Target, a bacterial GAF domain-containing protein: MSIIDDFIGALELGQRSGAMTIEKTMDLILAKARRHTAAEAGSIFIVRPNADEPAELKACSLQNDRIQMNQETFSVPINKTSIAGYVAVTGEVVEVDDLYEISPNMPYSFNRSFDDRAGYRSKSMLAFPLKNYQGQVIGVVQLLNHINGVDELGTPTYEPFPFTFVDDMKSLISVLGAMVERTDLLFEIKKLRKEVEALRGIKA
Starting binder, a nanobody (VHH) and the first running best: EVKLVESGGGLVQPGGSLRLSCAASGSSISNFFLGWYRQTPGKQRDLVADISPGGITKYGDSVKGRFTISRDNTKNTVYLQMNSLKPEDTAVYYCYGVVLNLAEYWGQGTQVTVSS

In silico complex, binder last:
């Protein structure tokens, strides 16, 4: 079963239950992407504009099998120094075999401060842009720590994500981008209808 | 954008107390490690206190038993209660926050002076 077929099945189940929201759909998509790629962790960020300030990435789904994540969302800056920011600015897929071994020549780097405090080892990463139909980046999906086997103590070992996973994820990432765009467009349509109704009241 | 703003610094006599506050805006802090560093002129910033998203605390050796860090996620604020202050606690105190491996934020700092 293709990853897109698995996703379609999950949507049909959610619609039948009457409980599917965009947030729950993002969680489901991320969980499916992580299962397919054996990623220990992952996140979905959505580009959100600020009125008088630069746009930010808003965390909309966070999953980690080793660290409990709170459900409340947060925002981070968009700039090239982080991998998520780099993907958001450039629209490029980023693959990193070991986040602690990033060449100083790369435009992005990895900040170990969270890992050091949490006692966590971020090693491999695969990051994708979410794009609208015009090719503009509207979000970022990150997959973290590809598990391929266990060590002598039964602890998972982290390996690079195979390059074939980039192709495997293309359809799912495209569908997720379309869903995010659809949700944003529906919101804008509702907003514009309210503005038109107000203007019609003024003309009348 | 996330901003961290410290308050509560000032001049205090040895043996006195101060409570520093760091108010965050622009994002929820519930997934942040939060804390305080301090810096005297000509030295590197030293860890004062750190608190995990789950409330686990960590202190620098020179402040254990005298300082208490706490967080109130509903007010988007982290606090540092400083008791039994000594002249060597004189420094600029910086609030910081770290969220995942995505972002690290620093406040502008607040001066604490302990002088008789």
């Amino acid at each position: 079963m293709s990853i897109i077929d698995d996703f379609i099945g999950a949507l049909e189940l959610g619609q039948r239950s009457g409980a599917m929201t965009i947030e729950k759909t993002m969680d489901l998509i991320l969980a499916k992407a992580r299962r397919h790629t054996a990623a220990e962790a992952g996140s979905i960020f959505i580009v959100r504009p600020n009125a008088d300030e630069p746009a930010e990435l808003k965390a909309c789904s966070l999953q980690n099998d080793r660290i409990q994540m709170n459900q409340e969302t947060f925002s981070v800056p968009i700039n090239k120094t982080s991998i998520a920011g780099y993907v958001a600015v450039t629209g490029e897929v980023v693959e990193v075999d070991d986040l602690y071994e990033i060449s100083p020549n790369m435009p992005y780097s990895f900040n170990r401060s969270f890992d050091d405090r949490a006692g966590y080892r971020s090693k491999s990463m695969l990051a994708f842009p979410l794009k609208n139909y015009q090719g503009q980046v509207i979000g970022v999906v990150q997959l973290l720590n590809h598990i391929n086997g266990v060590d002598e103590l039964g602890t998972p070992t982290y390996e690079p994500f195979p390059f074939t996973f980039v192709d495997d994820m293309k359809s799912l990432i495209s569908v997720l981008g379309a869903m995010v765009e659809r949700t944003d467009l529906l919101f804008e349509i509702k907003k514009l209808r309210k503005e038109v109704e107000a203007l019609r009241g003024i003309k009348a | 954008e996330v901003k961290l703003v410290e308050s509560g610094g000032g001049l205090v006599q040895p043996g006195g107390s101060l409570r520093l506050s760091c108010a965050a805006s622009g994002s929820s802090i519930s997934n942040f490690f939060l804390g305080w560093y301090r810096q005297t002129p000509g030295k590197q910033r030293d860890l004062v206190a750190d608190i995990s998203p789950g409330g686990i605390t960590k202190y620098g050796d020179s402040v254990k038993g005298r300082f208490t860090i706490s967080r109130d996620n509903t007010k988007n604020t982290v606090y540092l209660q400083m008791n039994s202050l000594k002249p060597e606690d004189t420094a600029v105190y910086y609030c910081y926050g770290v969220v995942l491996n995505l972002a690290e934020y620093w406040g502008q700092g607040t001066q604490v002076t302990v002088s008789s």

The structures and the effects of the mutations were all worked out by computation on modelled interfaces; nothing here was measured in an experiment. Residues are numbered sequentially along each chain as shown, not by an antibody scheme.

## Candidate 1: L100F

The complex between the target and the L100F variant was predicted to bind more tightly than the running best. Leu100 sat in CDR3, packed against the target's Met69, Phe74 and Phe114, and Phe100 kept all three contacts. The larger aromatic ring probably filled the same greasy site more fully. L100F was carried forward.

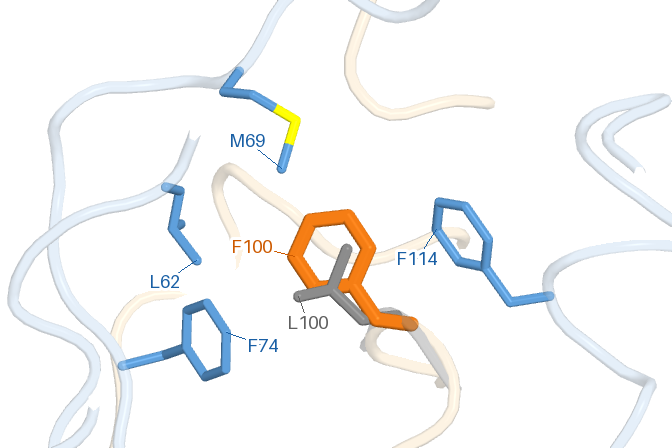
Close-up of L100F, with the old side chain in gray, the new one in orange and the target's Leu62, Met69, Phe74 and Phe114 in blue. These views use one predicted model apiece and draw its polar contacts as dashes; the text follows the consensus of the predictions, so the two can differ.

## Candidate 2: F33E

F33E against the target: predicted to be highly unfavorable. Phe33, in CDR1, had packed on the target's Phe114, Arg117 and Ala118. With Glu33 the model could no longer place the residue reliably at the interface. A charged side chain is a poor substitute for an aromatic ring beside Phe114, which likely outweighed any attraction to Arg117. The running best stayed as it was.

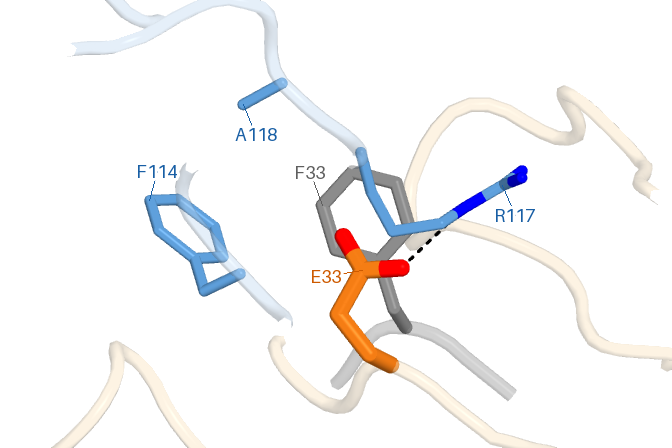
Close-up of F33E, with the target's Phe114, Arg117 and Ala118.

## Candidate 3: N101M

In this binder, N101M was predicted to reduce binding greatly. Asn101, in CDR3, had packed on the target's Phe110; Met101 packed on Leu144 instead. Its neighbor Phe100 also picked up Leu144 but let go of Phe74, and Ala103 lost Val76. The new greasy contacts apparently did not repay the disturbance to the rest of the loop. N101M was dropped.

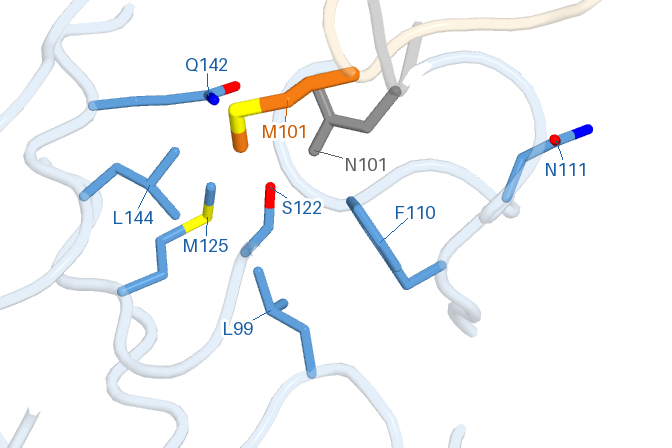
Close-up of N101M, with the target's Leu99, Phe110, Asn111, Ser122, Met125, Gln142 and Leu144.

## Candidate 4: A103G

The complex between the target and the A103G variant was predicted to bind far less tightly than the running best. Ala103, in CDR3, had packed on the target's Val76, whereas Gly103 only grazed Asn111. Phe100 lost Phe74, and Glu104 exchanged its hydrogen bond to Asn111 for packing on Ser113. Glycine has no side chain to pack and makes a loop more flexible, which may explain the loss. Ala103 was kept.

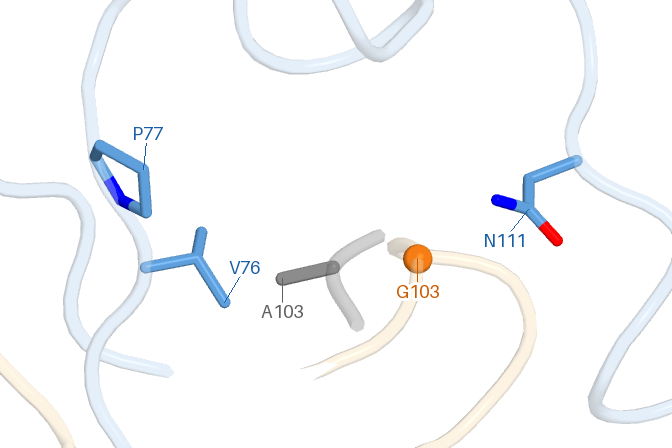
Close-up of A103G, with the target's Val76, Pro77 and Asn111.

## Candidate 5: P53L

P53L against the target: predicted to be unfavorable. Pro53, in CDR2, had made only slight contact with the target's Asn70. Leu53 reached Phe114, and elsewhere Asn101 gained a hydrogen bond to Ser122. The contacts therefore improved on paper and do not explain the result; losing proline's rigidity is one possible cause. The running best was unchanged.

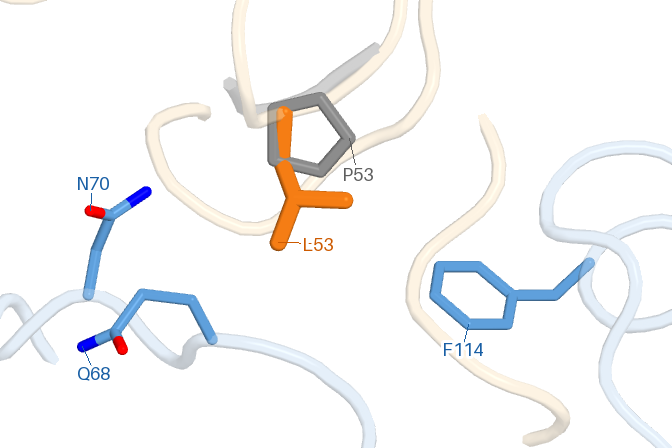
Close-up of P53L, with the target's Gln68, Asn70 and Phe114.

## Candidate 6: N31A

In this binder, N31A was predicted to leave binding about the same. The side chain of Asn31, in CDR1, had hydrogen-bonded to the backbone of the target's Asn70 and Glu72 and packed on Asn70 and Phe74. Ala31 kept only Phe74. Other contacts were lost too, including the backbone hydrogen bond from Glu1 to Glu56, but Val2, Val99 and Phe100 gained packing on Pro77, Val76 and Phe45. These greasy gains may have offset the polar losses. With no clear gain, N31A was not carried forward.

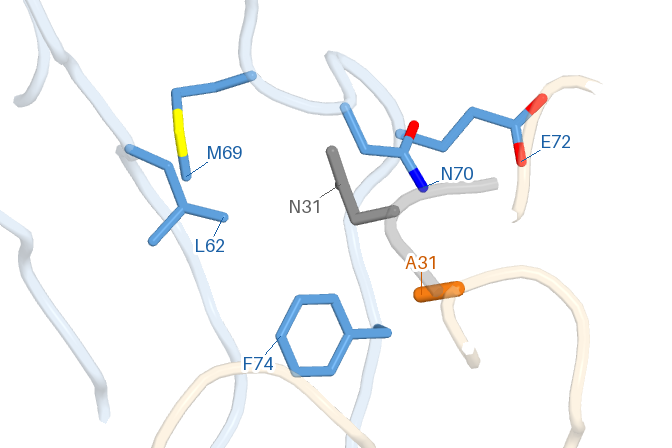
Close-up of N31A, with the target's Leu62, Met69, Asn70, Glu72 and Phe74.

## Candidate 7: Y96M

The complex between the target and the Y96M variant was predicted to bind about as tightly as the running best. Tyr96, in CDR3, had hydrogen-bonded to the target's Ser113 and Arg117 and packed on Arg117. Met96, which cannot replace those hydrogen bonds, retained only a faint touch on Arg117. Tyr96's contacts thus seem to have contributed little on balance. Tyr96 stayed.

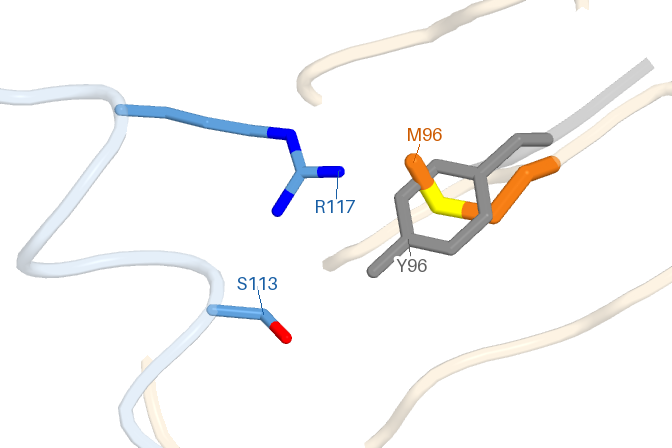
Close-up of Y96M, with the target's Ser113 and Arg117.

## Candidate 8: L102I

L102I against the target: predicted to be highly unfavorable. Leu102, in CDR3, packed on the target's Phe45, Phe74 and Val76, and Ile102 packed on the same three residues. The contacts do not explain so large a drop. Isoleucine is the same size but branches closer to the backbone, so its shape may have suited this site less well. Leu102 was retained.

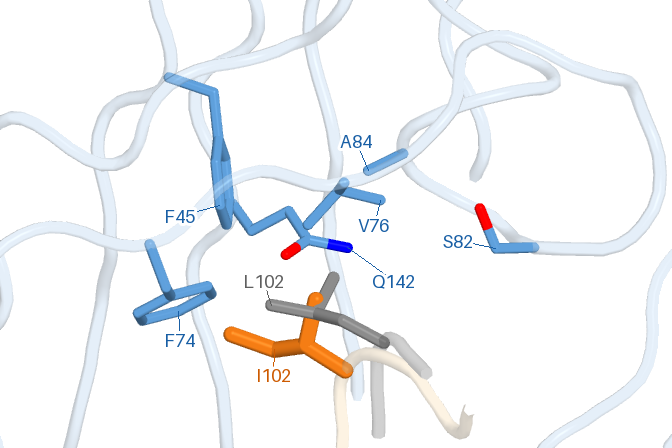
Close-up of L102I, with the target's Phe45, Phe74, Val76, Ser82, Ala84 and Gln142.

## Candidate 9: F33V

In this binder, F33V was predicted to reduce binding. Val33 still packed on the target's Phe114 and Arg117 but no longer on Ala118. Around it, Pro53 gained Phe114, while Tyr37 lost its hydrogen bond to Arg117 and Glu104 lost its own to Ser113. Valine is greasy but smaller than phenylalanine and not aromatic, so it probably covered this surface less well. Phe33 remained in the running best.

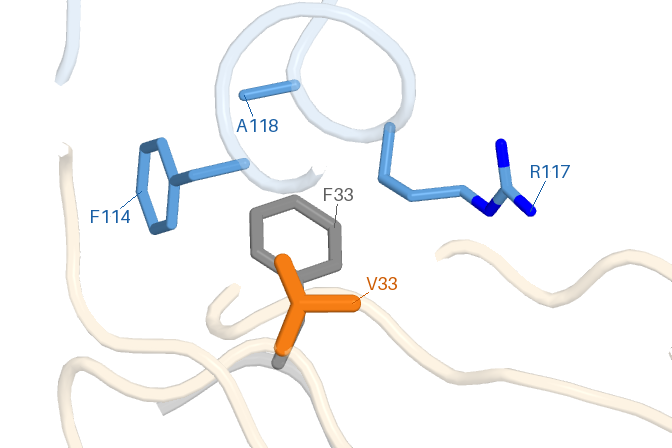
Close-up of F33V, with the target's Phe114, Arg117 and Ala118.

## Candidate 10: V98D

The complex between the target and the V98D variant was predicted to bind far less tightly than the running best. Val98, in CDR3, had packed on the target's Phe114. Asp98 still did, and added hydrogen bonds to Ser113 and to the backbone of Phe114; Asn101 gained contacts as well. The likely cost was placing a negative charge against a greasy surface, which the new hydrogen bonds did not repay. Val98 was kept.

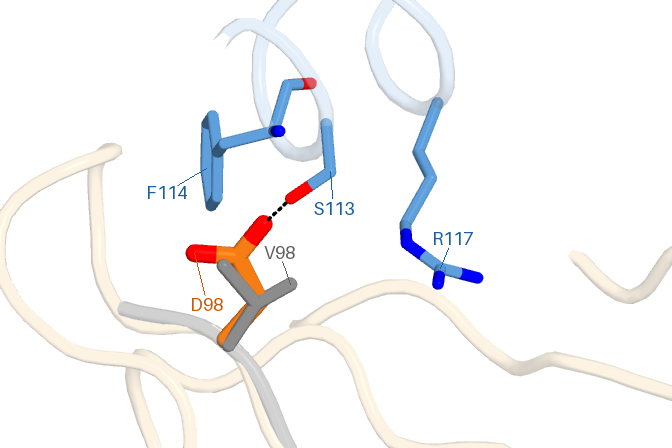
Close-up of V98D, with the target's Ser113, Phe114 and Arg117.

## Candidate 11: L102F

L102F against the target: predicted to be favorable. Phe102 kept the packing of Leu102 on the target's Phe45, Phe74 and Val76 and extended it to Ala84 and Gln142. Ala103 lost its contact with Val76 in exchange. The bigger aromatic side chain probably covered more of this pocket. L102F joined L100F in the running best.

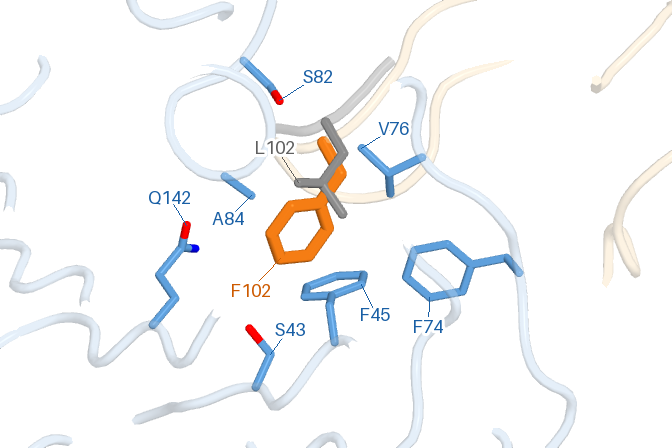
Close-up of L102F, with the target's Ser43, Phe45, Phe74, Val76, Ser82, Ala84 and Gln142.

## Candidate 12: S27R

In this binder, S27R was predicted to reduce binding greatly. Ser27, in CDR1, had packed on the target's Phe74, and its side chain had hydrogen-bonded to the backbone of Ser75. Arg27 had no reliable modelled position at the interface. A long, charged side chain was probably too bulky for a spot that had held a small serine. The running best did not change.

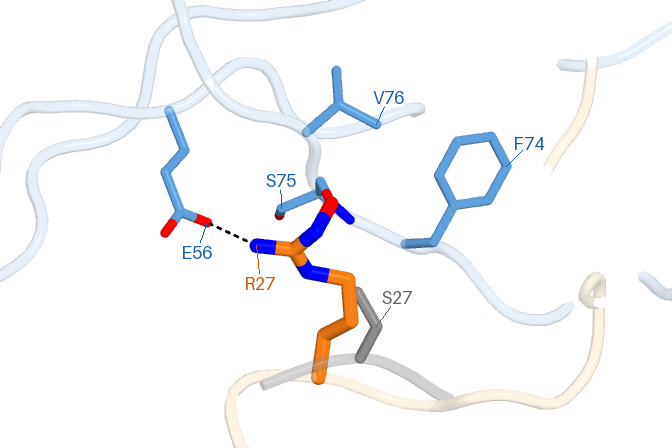
Close-up of S27R, with the target's Glu56, Phe74, Ser75 and Val76.

## Candidate 13: Y105A

The complex between the target and the Y105A variant was predicted to bind less tightly than the running best. The side chain of Tyr105, in CDR3, had hydrogen-bonded to the backbone of the target's Ser75; Ala105 made no lasting contact. Asn31 also lost its hydrogen bond to the backbone of Glu72, and Tyr96 its own to Arg117. Together, these polar losses may account for the result. Tyr105 was retained.

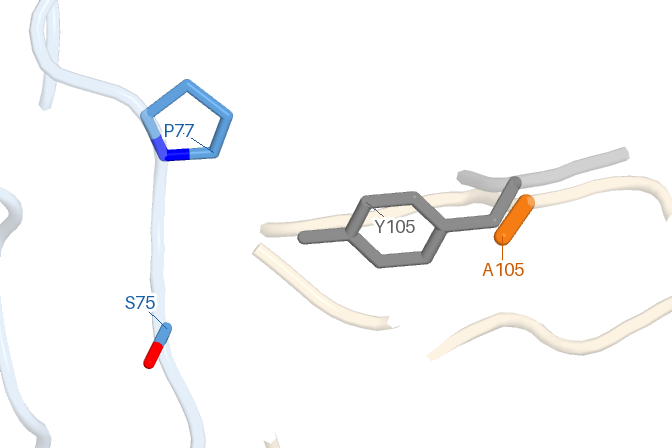
Close-up of Y105A, with the target's Ser75 and Pro77.

## Candidate 14: S27T

S27T against the target: predicted to have almost no effect. Thr27 made only light contact with the target's Phe74 and Ser75, without the packing and hydrogen bond of Ser27. Threonine is still small and polar, which may be why the change was tolerated. Ser27 stayed in place.

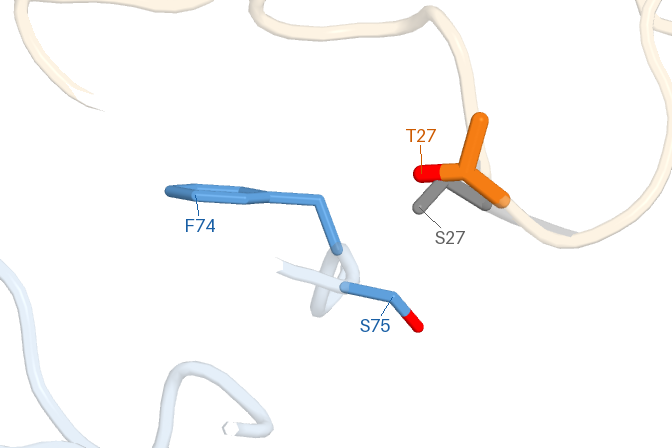
Close-up of S27T, with the target's Phe74 and Ser75.

## Candidate 15: I56T + Y96N + F100I + Y105V

In this binder, I56T + Y96N + F100I + Y105V was predicted to boost binding. Position 56, in CDR2, had no lasting contact before or after. Asn96 kept the hydrogen bond to the target's Arg117 but not the packing. Ile100 gave up Met69 and Phe74, kept Phe114 and added Tyr120. Val105 lost the hydrogen bond to the backbone of Ser75. Elsewhere, Glu1 packed on Pro77 and Phe32 on Phe74, while Phe102 lost Phe74. The contacts do not clearly explain the gain, and no single mutation can be credited with it. All four were carried forward.

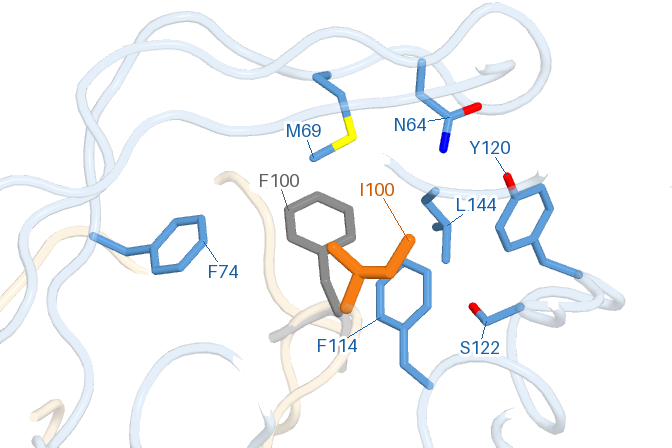
Close-up of F100I, with the target's Asn64, Met69, Phe74, Phe114, Tyr120, Ser122 and Leu144.

## Candidate 16: S27A + S30L + L34A + G35S

The complex between the target and the S27A + S30L + L34A + G35S variant was predicted to bind far less tightly than the running best. All four positions are in CDR1. Ser27 had packed on the target's Phe74 and Ser75 and hydrogen-bonded to the backbone of Ser75. Ser30 had hydrogen-bonded to Glu72 and, through its own backbone, to Asn70. Leu34 and Gly35 had only brushed Arg117. None of the four replacements could be placed with confidence. Swapping two polar serines for greasy residues beside a polar stretch may have hurt, but the shares cannot be separated. None was kept.

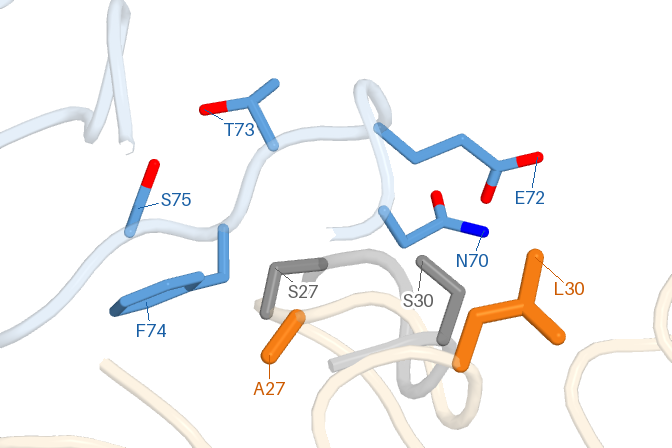
Close-up of S27A and S30L, with the target's Asn70, Glu72, Thr73, Phe74 and Ser75.

## Candidate 17: N31Q

N31Q against the target: predicted to be unfavorable. Gln31 kept the side-chain hydrogen bonds to the backbone of the target's Asn70 and Glu72 and added one to Asn70, but it lost Met69, and Ser27 lost Phe74. Glutamine has the same chemistry as asparagine on a longer chain, and that extra length may have fitted poorly. Asn31 was kept.

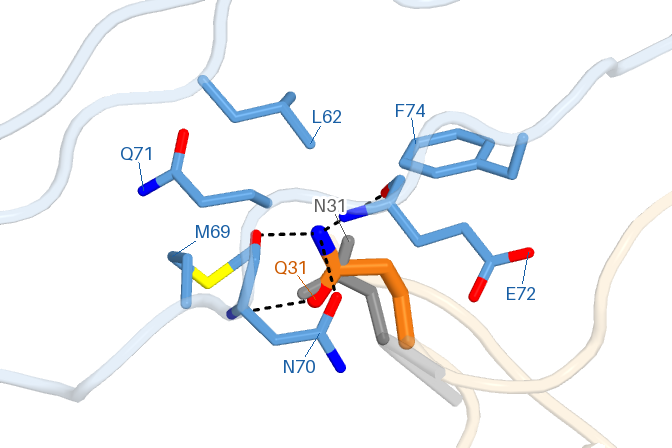
Close-up of N31Q, with the target's Leu62, Met69, Asn70, Gln71, Glu72 and Phe74.

## Overall best

The running best set by candidate 15 finished as the overall best, predicted to bind far more tightly than the starting binder. Relative to the start it carries I56T, Y96N, L100I, L102F and Y105V.

Final binder: EVKLVESGGGLVQPGGSLRLSCAASGSSISNFFLGWYRQTPGKQRDLVADISPGGTTKYGDSVKGRFTISRDNTKNTVYLQMNSLKPEDTAVYYCNGVVINFAEVWGQGTQVTVSS

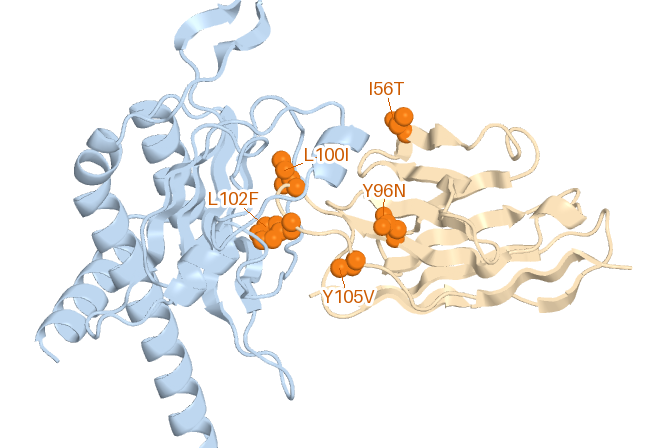
The whole final complex, with the target in pale blue, the binder in pale orange and the side chains that differ from the start as orange spheres.

## What this target wants from a binder

The predictions favor greasy CDR3 and CDR1 side chains against the target's Phe45, Phe74, Val76 and Phe114. Position 33 wants an aromatic: valine was worse than phenylalanine and glutamate far worse. Position 102 also favors phenylalanine, over leucine and well over isoleucine. Position 98 suits valine and should not carry a negative charge. At position 100, phenylalanine beat leucine; isoleucine is in the final binder, but it arrived with three other mutations, so its own merit is unknown.

Some positions are best left alone. Asn101 and Ala103 each lost heavily when replaced, by methionine and glycine respectively, and Pro53 was better than leucine even though leucine touched more of the target.

Along the target's Asn70 to Ser75 stretch, CDR1 needs compact side chains. Position 27 accepted serine or threonine but not arginine. Position 31 tolerated alanine but not the longer glutamine, though these were tried in different backgrounds. Ser30 appears useful for its hydrogen bonds to Glu72 and Asn70, but it was changed only as part of a group.

Near Arg117, the final model has salt bridges from the binder's Asp50 and Glu104, neither of which was tested by mutation. Position 96 looks forgiving: methionine changed little, and asparagine came in with a successful group. Position 105 remains unsettled, since alanine alone was worse while valine was part of that same group.